# A nanobody against a STAS/SEC14 domain protein from Mesonia

A surface that mixes opposite charges with exposed hydrophobic groups asks several things of a binder at once. The site on this STAS/SEC14 domain-containing protein from Mesonia presented lysines, glutamates, and aromatic and aliphatic side chains, mostly on helices. A binder had to cover the nonpolar groups without stripping water from charges that it left unpaired.

Target sequence: MKHQLYFGNFYFFDNFIVAEMHKGVFFDWKKATIVIELAEAFYGENSIPHYISNRKNKYFVNPADWTNFFQLGYKIKSYIVIHKTKSSLFNFKFEKMFFKGKTLQFYNLHNAVTWINSFELQE

Starting nanobody (VHH): EVQLVESGGGLVQPGGSLTLSCAASGFTFSDYAMAWYRQAPGKKRELVAYILRSGRARYMKSVKGRFTISRDNAKNSVYLQMNSLRAEDTAVYYCAAWSTLGDDEYWGQGTLVTVSS

In silico complex, binder last:
């Protein structure tokens, strides 16, 4: 399921979300609540997806917003970044300082999805 | 003209209760997420709780179990019921609103809550 929001495109799959921000967006807590509402409607209360940030465009985040996310009781299974350049990694390094859980990075979406499918099949 | 007007602040003893109200006008209230923030003296403004258009509510860990946020779309109002108040809850409380359709964001003027013996 695809949602075109004013700040980006969000794709909801059975076990993961793909997020693609528009160029120059400041992705703040208020924008995050919009995505959270859609995720809760799609996955329900008891399902915890992986989150893929497919960084096709430069955008900005406040890494401290991860603190709000966890203090509000939200969870994600893994935070995954798709990047092609060192500049797209810079914000991710700051986010790792605030994120509680598994973080991964890949050069393309296919590899990220392959990893998720392997992870979800583990017994 | 967009307005968010908070009321219900005051002085209350530790363990007491207080209800804050925020009346909204000048926009389609049911299209907005609503929140309460607070700012204690010398501190940064922090999120307290928010309520989505769907009525789903979330709370910061420091207030969960003690505070309840609710909305009444017919009265264009959002409320914060504060129970088991502590001295650290002393702050100016602000009502805020933001849209799903654009970067519109609105803030009230704040109402002071003081929790003191």
């Amino acid at each position: 399921m695809k949602h075109q929001l004013y700040f980006g495109n969000f794709y909801f799959f059975d076990n993961f979300i793909v997020a693609e921000m528009h160029k120059g967006v400041f992705f703040d807590w208020k924008k995050a609540t919009i995505v959270i509402e859609l995720a809760e409607a799609f996955y329900g209360e008891n399902s915890i997806p992986h989150y893929i940030s497919n960084r096709k465009n430069k955008y900005f985040v406040n890494p401290a917003d991860w603190t709000n996310f966890f203090q509000l009781g939200y969870k994600i299974k893994s935070y995954i970044v798709i990047h092609k350049t060192k500049s797209s990694l810079f914000n991710f390094k700051f986010e790792k300082m605030f994120f509680k859980g598994k973080t991964l990075q890949f050069y393309n979406l296919h590899n990220a999805v392959t990893w998720i499918n392997s992870f979800e099949l583990q017994e | 003209e967009v307005q968010l007007v908070e009321s219900g602040g005051g002085l209350v003893q530790p363990g007491g209760s207080l209800t804050l109200s925020c009346a909204a006008s000048g926009f389609t209230f049911s299209d907005y997420a609503m929140a309460w923030y607070r700012q204690a003296p010398g501190k940064k403004r922090e999120l307290v709780a928010y309520i989505l258009r769907s009525g789903r509510a979330r709370y910061m860990k420091s207030v969960k179990g003690r505070f309840t946020i609710s909305r009444d779309n017919a009265k264009n109002s959002v409320y914060l019921q504060m129970n088991s108040l502590r001295a650290e809850d002393t702050a100016v409380y602000y009502c805020a609103a933001w849209s799903t359709l654009g970067d519109d964001e609105y803030w009230g003027q704040g109402t002071l809550v003081t929790v003191s013996s």

All structures were generated by computation, and all effects on binding were predicted from them rather than measured. Residues are numbered sequentially along each chain, not by an antibody convention.

In the starting model, the binder's CDR2 lay against target W29, T33, E37, E40, L72 and Y74. Its framework residues L47, M60 and K61 together covered target W29, N68, Q71 and L72, while CDR3 met target Y6, K30, K31, T33 and I34.

## The CDR2 and CDR3 faces

Trial 1 combined Y59V in CDR2 with T100L in CDR3, and the variant underperformed the starting design in silico. Binder Y59 had only grazed target Q71 and L72, while T100 had rested against target I34. Leucine might seem a natural partner for isoleucine, but the variant could not be placed reliably on the target, so no contacts were available to explain the decline.

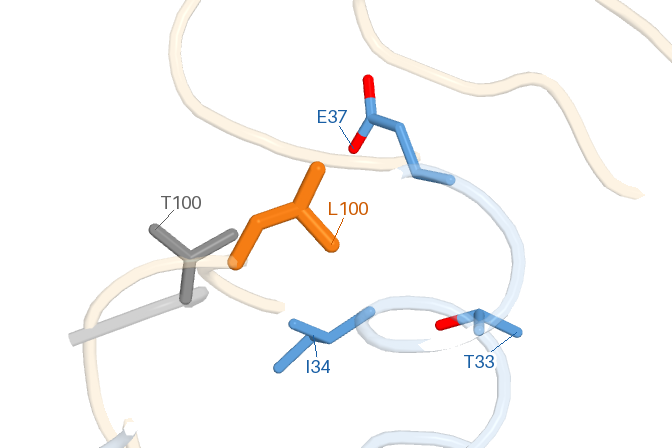
T100L near target T33, I34 and E37, with the old side chain in gray, the new one in orange and target residues in blue. These views use one predicted model apiece and draw its polar contacts as dashes; the text follows the consensus of the predictions, so the two can differ.

Trial 2 paired Y50F in CDR2 with W98N in CDR3, and predicted affinity was far lower. Binder Y50 had nestled among target W29, T33, L72 and Y74, hydrogen-bonding to Y74. Binder W98 had lain against target K30 and T33, hydrogen-bonding to the K30 backbone and to T33. Phenylalanine lacks the hydroxyl and asparagine the broad indole ring, but no trustworthy arrangement emerged, and the two losses could not be separated.

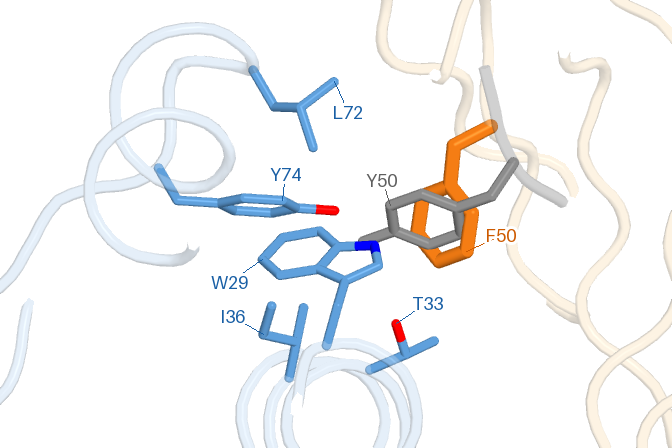
Y50F with target W29, T33, I36, L72 and Y74.

Trial 3 introduced G102S in CDR3, which was predicted to bind more tightly. Both glycine and serine hydrogen-bonded to target Y6 through their backbone, so the contacts did not account for the gain. Serine allows fewer backbone conformations and may have steadied the loop. This variant became the best design so far.

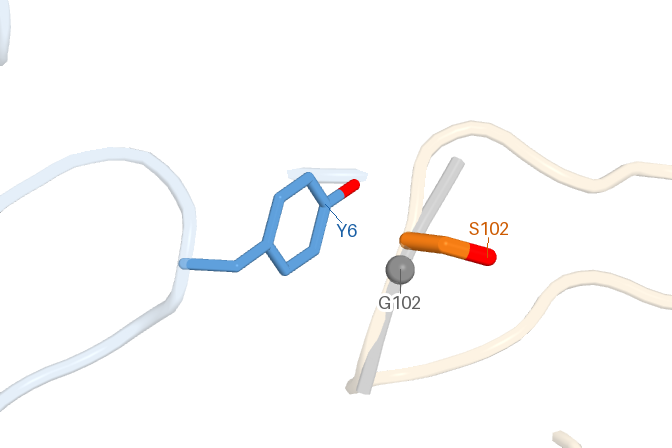
G102S beside target Y6.

In trial 4, Y50R made the modelled interaction much weaker. The substitution removed the tyrosine that had joined target W29, T33, L72 and Y74, and the variant found no dependable binding position. A plausible inference is that this largely hydrophobic patch could not accommodate a long, charged side chain, which is costly to take out of water.

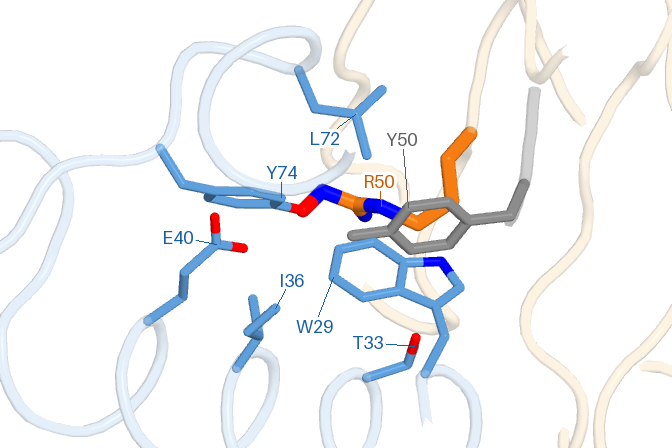
Y50R with target W29, T33, I36, E40, L72 and Y74.

Trial 5 made two CDR2 substitutions, S54K and R58T, and was disfavored by the calculation. Binder S54 had hydrogen-bonded to target E37, which lysine hardly reached despite its opposite charge. Binder R58 had formed a salt bridge with target E40 and both packed against and hydrogen-bonded to target Y74; threonine met only target L72. Binder Y50 also lost its hydrogen bond to target Y74, and binder R56 its salt bridge to target E45. The pair seemed to loosen a connected polar network.

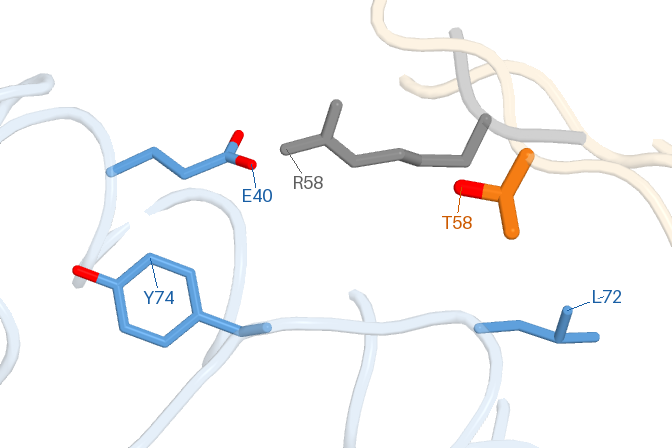
R58T with target E40, L72 and Y74.

## CDR1 and the loops around it

Trial 6 placed A33I in CDR1, and it outperformed the best design so far in silico. Alanine had made no consistent contact, whereas isoleucine reached target T33 and I34. Its branched hydrocarbon probably filled space over the nonpolar parts of that helix. Binder R53 also gained packing and a backbone hydrogen bond with target E37. A33I was carried forward alongside G102S.

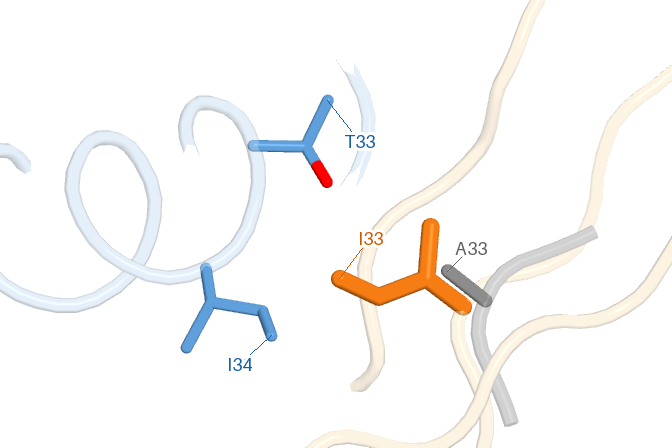
Binder A33I beside target T33 and I34.

Trial 7, L101E in CDR3, left predicted affinity about the same. Leucine and glutamate each just brushed target Y6, suggesting that the position was exposed enough to accept either a hydrophobic or a charged group. Leucine was kept.

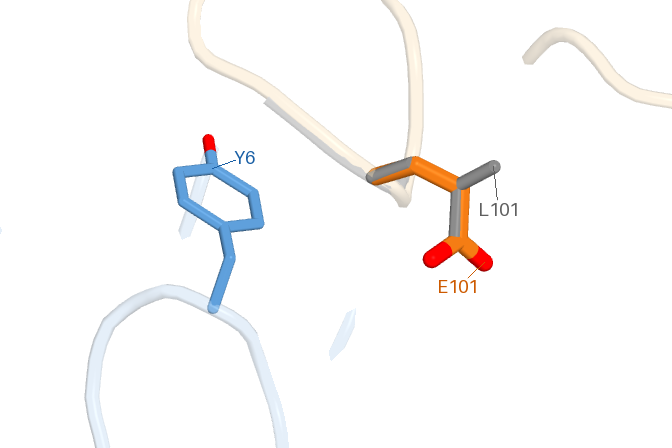
L101E near target Y6.

Trial 8 joined R56P in CDR2 to D103F in CDR3 and was predicted to bind far more weakly. Proline gave up the salt bridge from binder R56 to target E40. Phenylalanine lay against target Y6 and K31, but could not reproduce the aspartate's hydrogen bond to the former or its salt bridge with the latter. Proline may also have strained its loop, and neither substitution could be blamed alone.

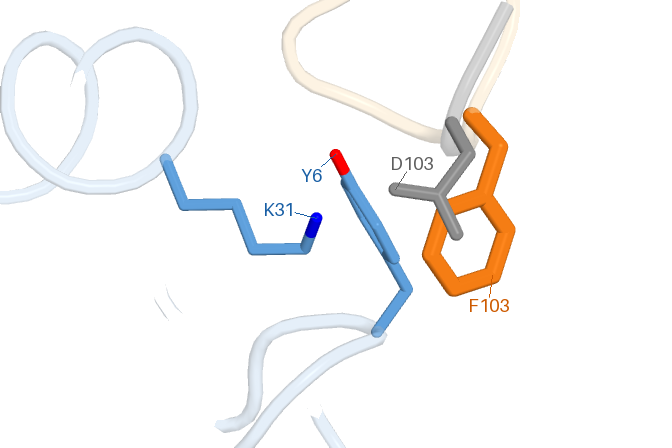
D103F with target Y6 and K31.

## The aromatic patch and the polar contacts

With Y50S in trial 9, the modelled interaction was essentially unchanged in strength. Serine only skimmed target L72, abandoning the tyrosine's broad packing and its hydrogen bond to target Y74. Meanwhile, binder D103 gained a salt bridge and a backbone hydrogen bond with target K30, and binder W98 lost its bond to that residue's backbone. This rearrangement may have compensated. Set beside Y50R, the result suggested that the patch tolerated a small neutral residue much better than a large charged one. Tyrosine stayed.

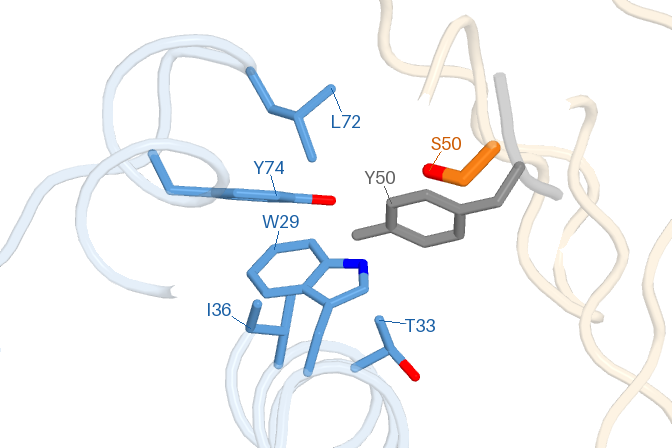
Y50S with target W29, T33, I36, L72 and Y74.

Trial 10 tested S102A, which the calculation neither favored nor disfavored. Serine's backbone hydrogen bond to target Y6 gave way to a marginal contact. Apparently neither that bond nor the hydroxyl was essential, consistent with the earlier gain having come from replacing a flexible glycine. Serine was retained.

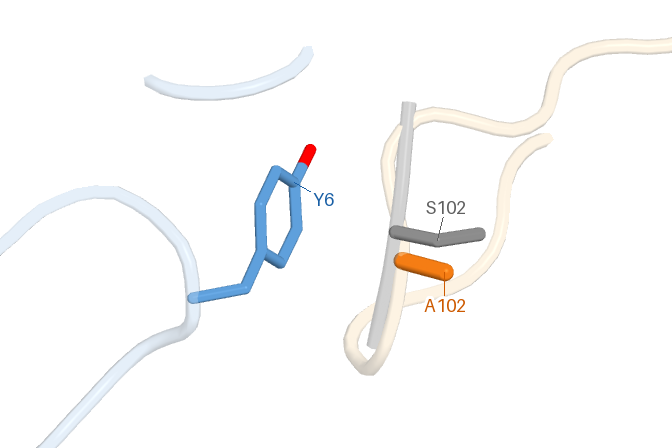
S102A beside target Y6.

Trial 11 reversed a CDR2 charge with R58E, and predicted affinity was lower. Arginine had paired with target E40 and engaged target Y74; glutamate instead put one negative charge near another. Binder Y50 also lost its packing and hydrogen bond with target Y74. Because this substitution came alone, it gave direct evidence that position 58 mattered, probably through both charge and support of the neighboring aromatic contacts.

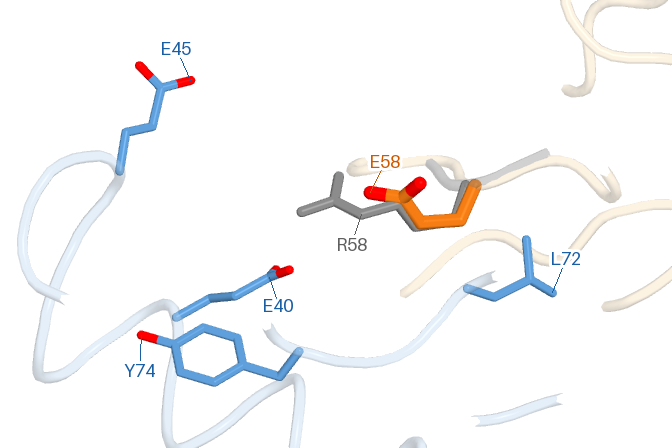
R58E with target E40, E45, L72 and Y74.

Trial 12 combined R56Y with W98Q and underperformed in silico by a wide margin. Tyrosine made no lasting contact where binder R56 had formed a salt bridge with target E40. Glutamine still touched target K30, but lacked the tryptophan's hydrogen bonds and its packing on target T33. A flexible amide may be a poor substitute for a rigid ring that both covers surface and positions a hydrogen-bond donor, although the trial did not isolate that effect.

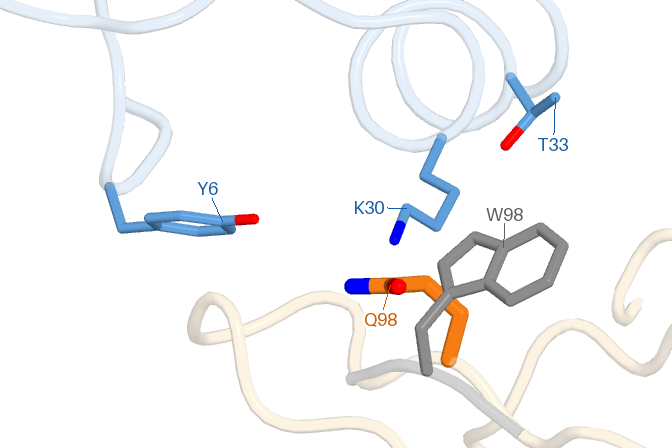
W98Q with target Y6, K30 and T33.

In trial 13, R58W and T100E together weakened the modelled interaction. Tryptophan leaned on target L72 in place of the arginine's links to target E40 and Y74, while glutamate preserved the threonine's contact with target I34. Binder Y37 and W98 gained packing on target W29, as did binder I33 on target E37, but binder L47 left target L72 and binder Y50 left target Y74. The new packing evidently did not repay the costs of the pair.

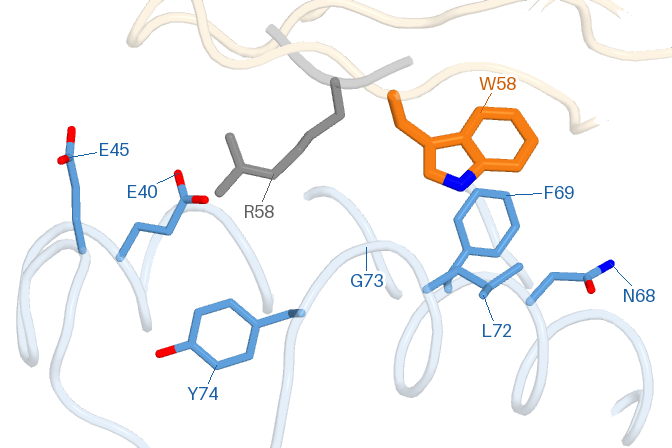
R58W with target E40, E45, N68, F69, L72, G73 and Y74.

Trial 14 made Y59F in CDR2 and was predicted to bind about as tightly as the best design so far. Both rings stayed at the fringe of target Q71 and L72, so the hydroxyl appeared to contribute little. Binder M60 picked up contact with target N68 without evident benefit, and the substitution was not kept.

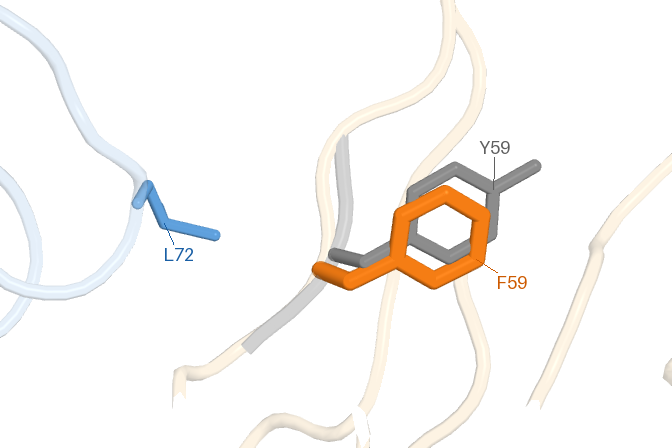
Y59F near target L72.

## Along the helix from target K30 to E40

Trial 15 brought together L52N in CDR2 and S102N in CDR3, and predicted affinity was higher. Binder N52 sat against target E37 as leucine had, and binder N102 kept the backbone hydrogen bond to target Y6. These unchanged contacts offered no explanation. A polar amide may have suited the acidic surroundings of position 52 better, but either substitution could have been responsible. Both entered the best design so far.

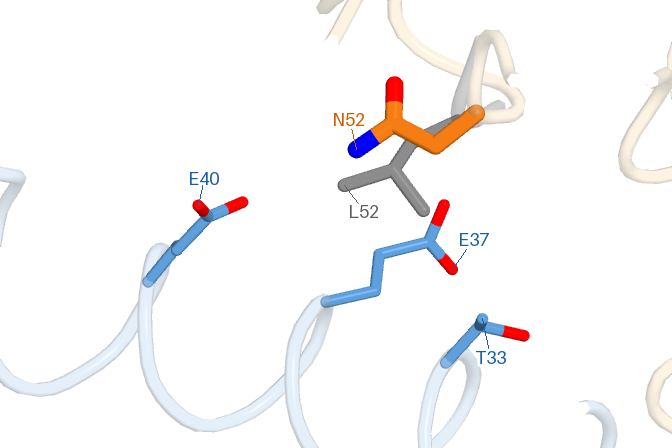
L52N with target T33, E37 and E40.

Trial 16, N52R with D103Y, was disfavored by the calculation. Arginine exchanged the asparagine's packing on target E37 for a salt bridge with target E40. Tyrosine lay against target Y6 and K31 without the aspartate's hydrogen bond or salt bridge. Binder I33 also lost contact with target T33, and binder R53 its packing and backbone hydrogen bond with target E37. An attractive new ion pair thus came with losses across all three CDRs.

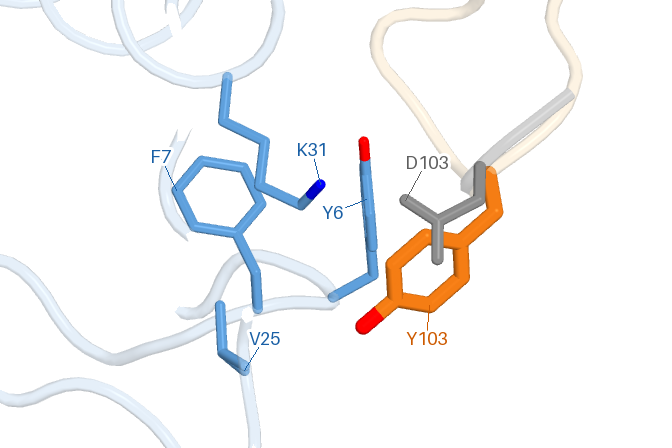
D103Y with target Y6, F7, V25 and K31.

Trial 17 paired Y50V with W98M, and the variant was predicted to bind more weakly. Valine retained contact with target W29 and L72 but not T33 or Y74. Methionine touched target W29 and K30, without the tryptophan's hydrogen bonds or its packing on target T33. Elsewhere, binder K61 gained a backbone hydrogen bond to target Q71, and binder R56 lost packing on target E40. Since Y50S had been tolerated, W98M was the likelier cause, though it was not tested alone.

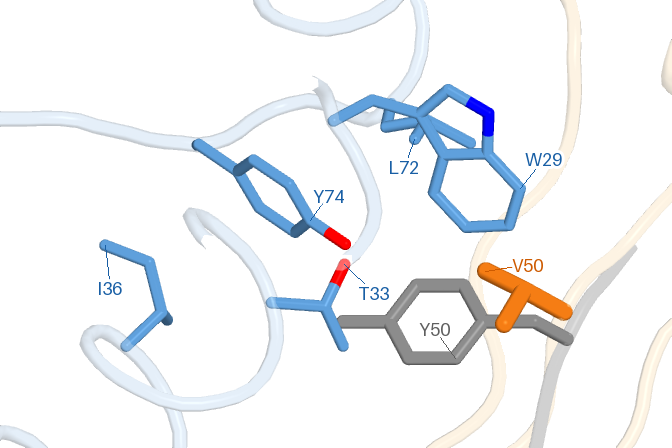
Y50V with target W29, T33, I36, L72 and Y74.

Trial 18 tested R56N, which performed on a par with the best design so far in silico. Arginine had formed salt bridges with target E40 and E45. Asparagine instead hydrogen-bonded to target E40, and binder N52 joined it. Neutral donors apparently sufficed here, perhaps because exposed salt bridges gain little over interaction with water. This also cautioned against attributing trials 8 and 12 simply to the lost charge at position 56. Arginine remained.

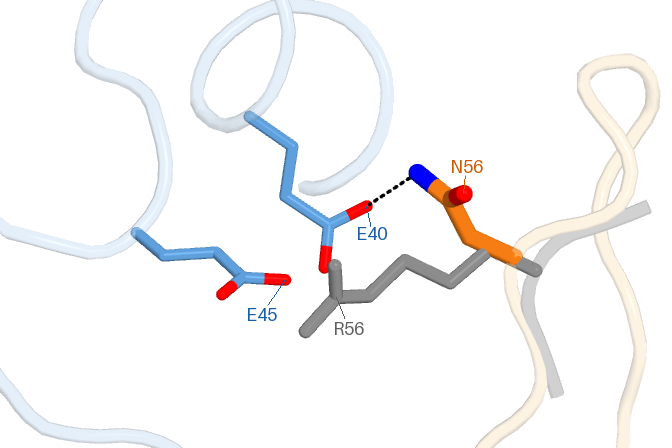
R56N with target E40 and E45.

Trial 19 introduced S54I in CDR2, and predicted affinity held roughly level. In this background, serine had only a glancing contact with target E37, as did isoleucine. The added hydrocarbon seemed to have nothing to cover, and serine was kept.

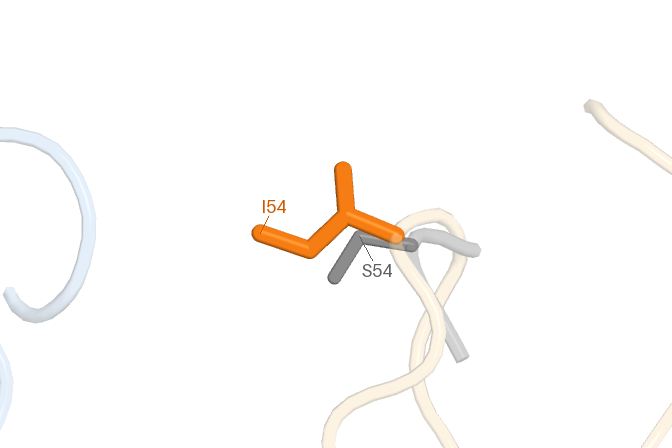
S54I, with no target residue close enough to be drawn.

## The interface as a whole

The best design overall came from trial 15. It differed from the start by A33I, L52N and G102N, had a confidently modelled interface, and was predicted to bind far more tightly than the starting nanobody.

Its sequence: EVQLVESGGGLVQPGGSLTLSCAASGFTFSDYIMAWYRQAPGKKRELVAYINRSGRARYMKSVKGRFTISRDNAKNSVYLQMNSLRAEDTAVYYCAAWSTLNDDEYWGQGTLVTVSS

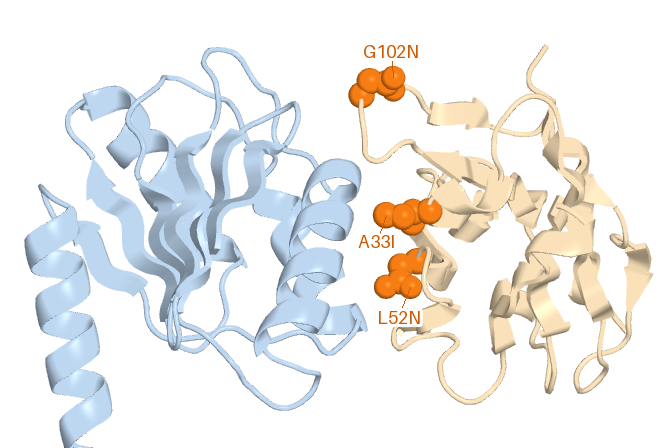
The whole final complex, with the target in pale blue, the binder in pale orange and the side chains that differ from the start as orange spheres.

The predictions favored a binder that combined nonpolar cover with well-placed polar partners. The clearest single-substitution evidence supported isoleucine at binder position 33, over target T33 and I34, and arginine at 58, facing target E40 and Y74. Paired substitutions also pointed to keeping tryptophan at 98 against target K30 and T33, and aspartate at 103 against target Y6 and K31. Binder L47 and M60 covered target L72, and binder E105 paired with target K30, but these positions were never varied.

Other positions allowed more choice. The calculation accepted tyrosine or serine at binder position 50, arginine or asparagine at 56, and serine or alanine at 102, where glycine fared less well. Asparagines at 52 and 102 were favored as a pair. Peripheral positions 54, 59 and 101 were indifferent to the single substitutions tried.

The predictions argued against arginine at binder position 50 in the hydrophobic patch, and against an acid at 58 beside target E40. With less certainty, they also argued against shrinking binder W98 or exchanging the charged groups of binder R58 and D103 for aromatic bulk.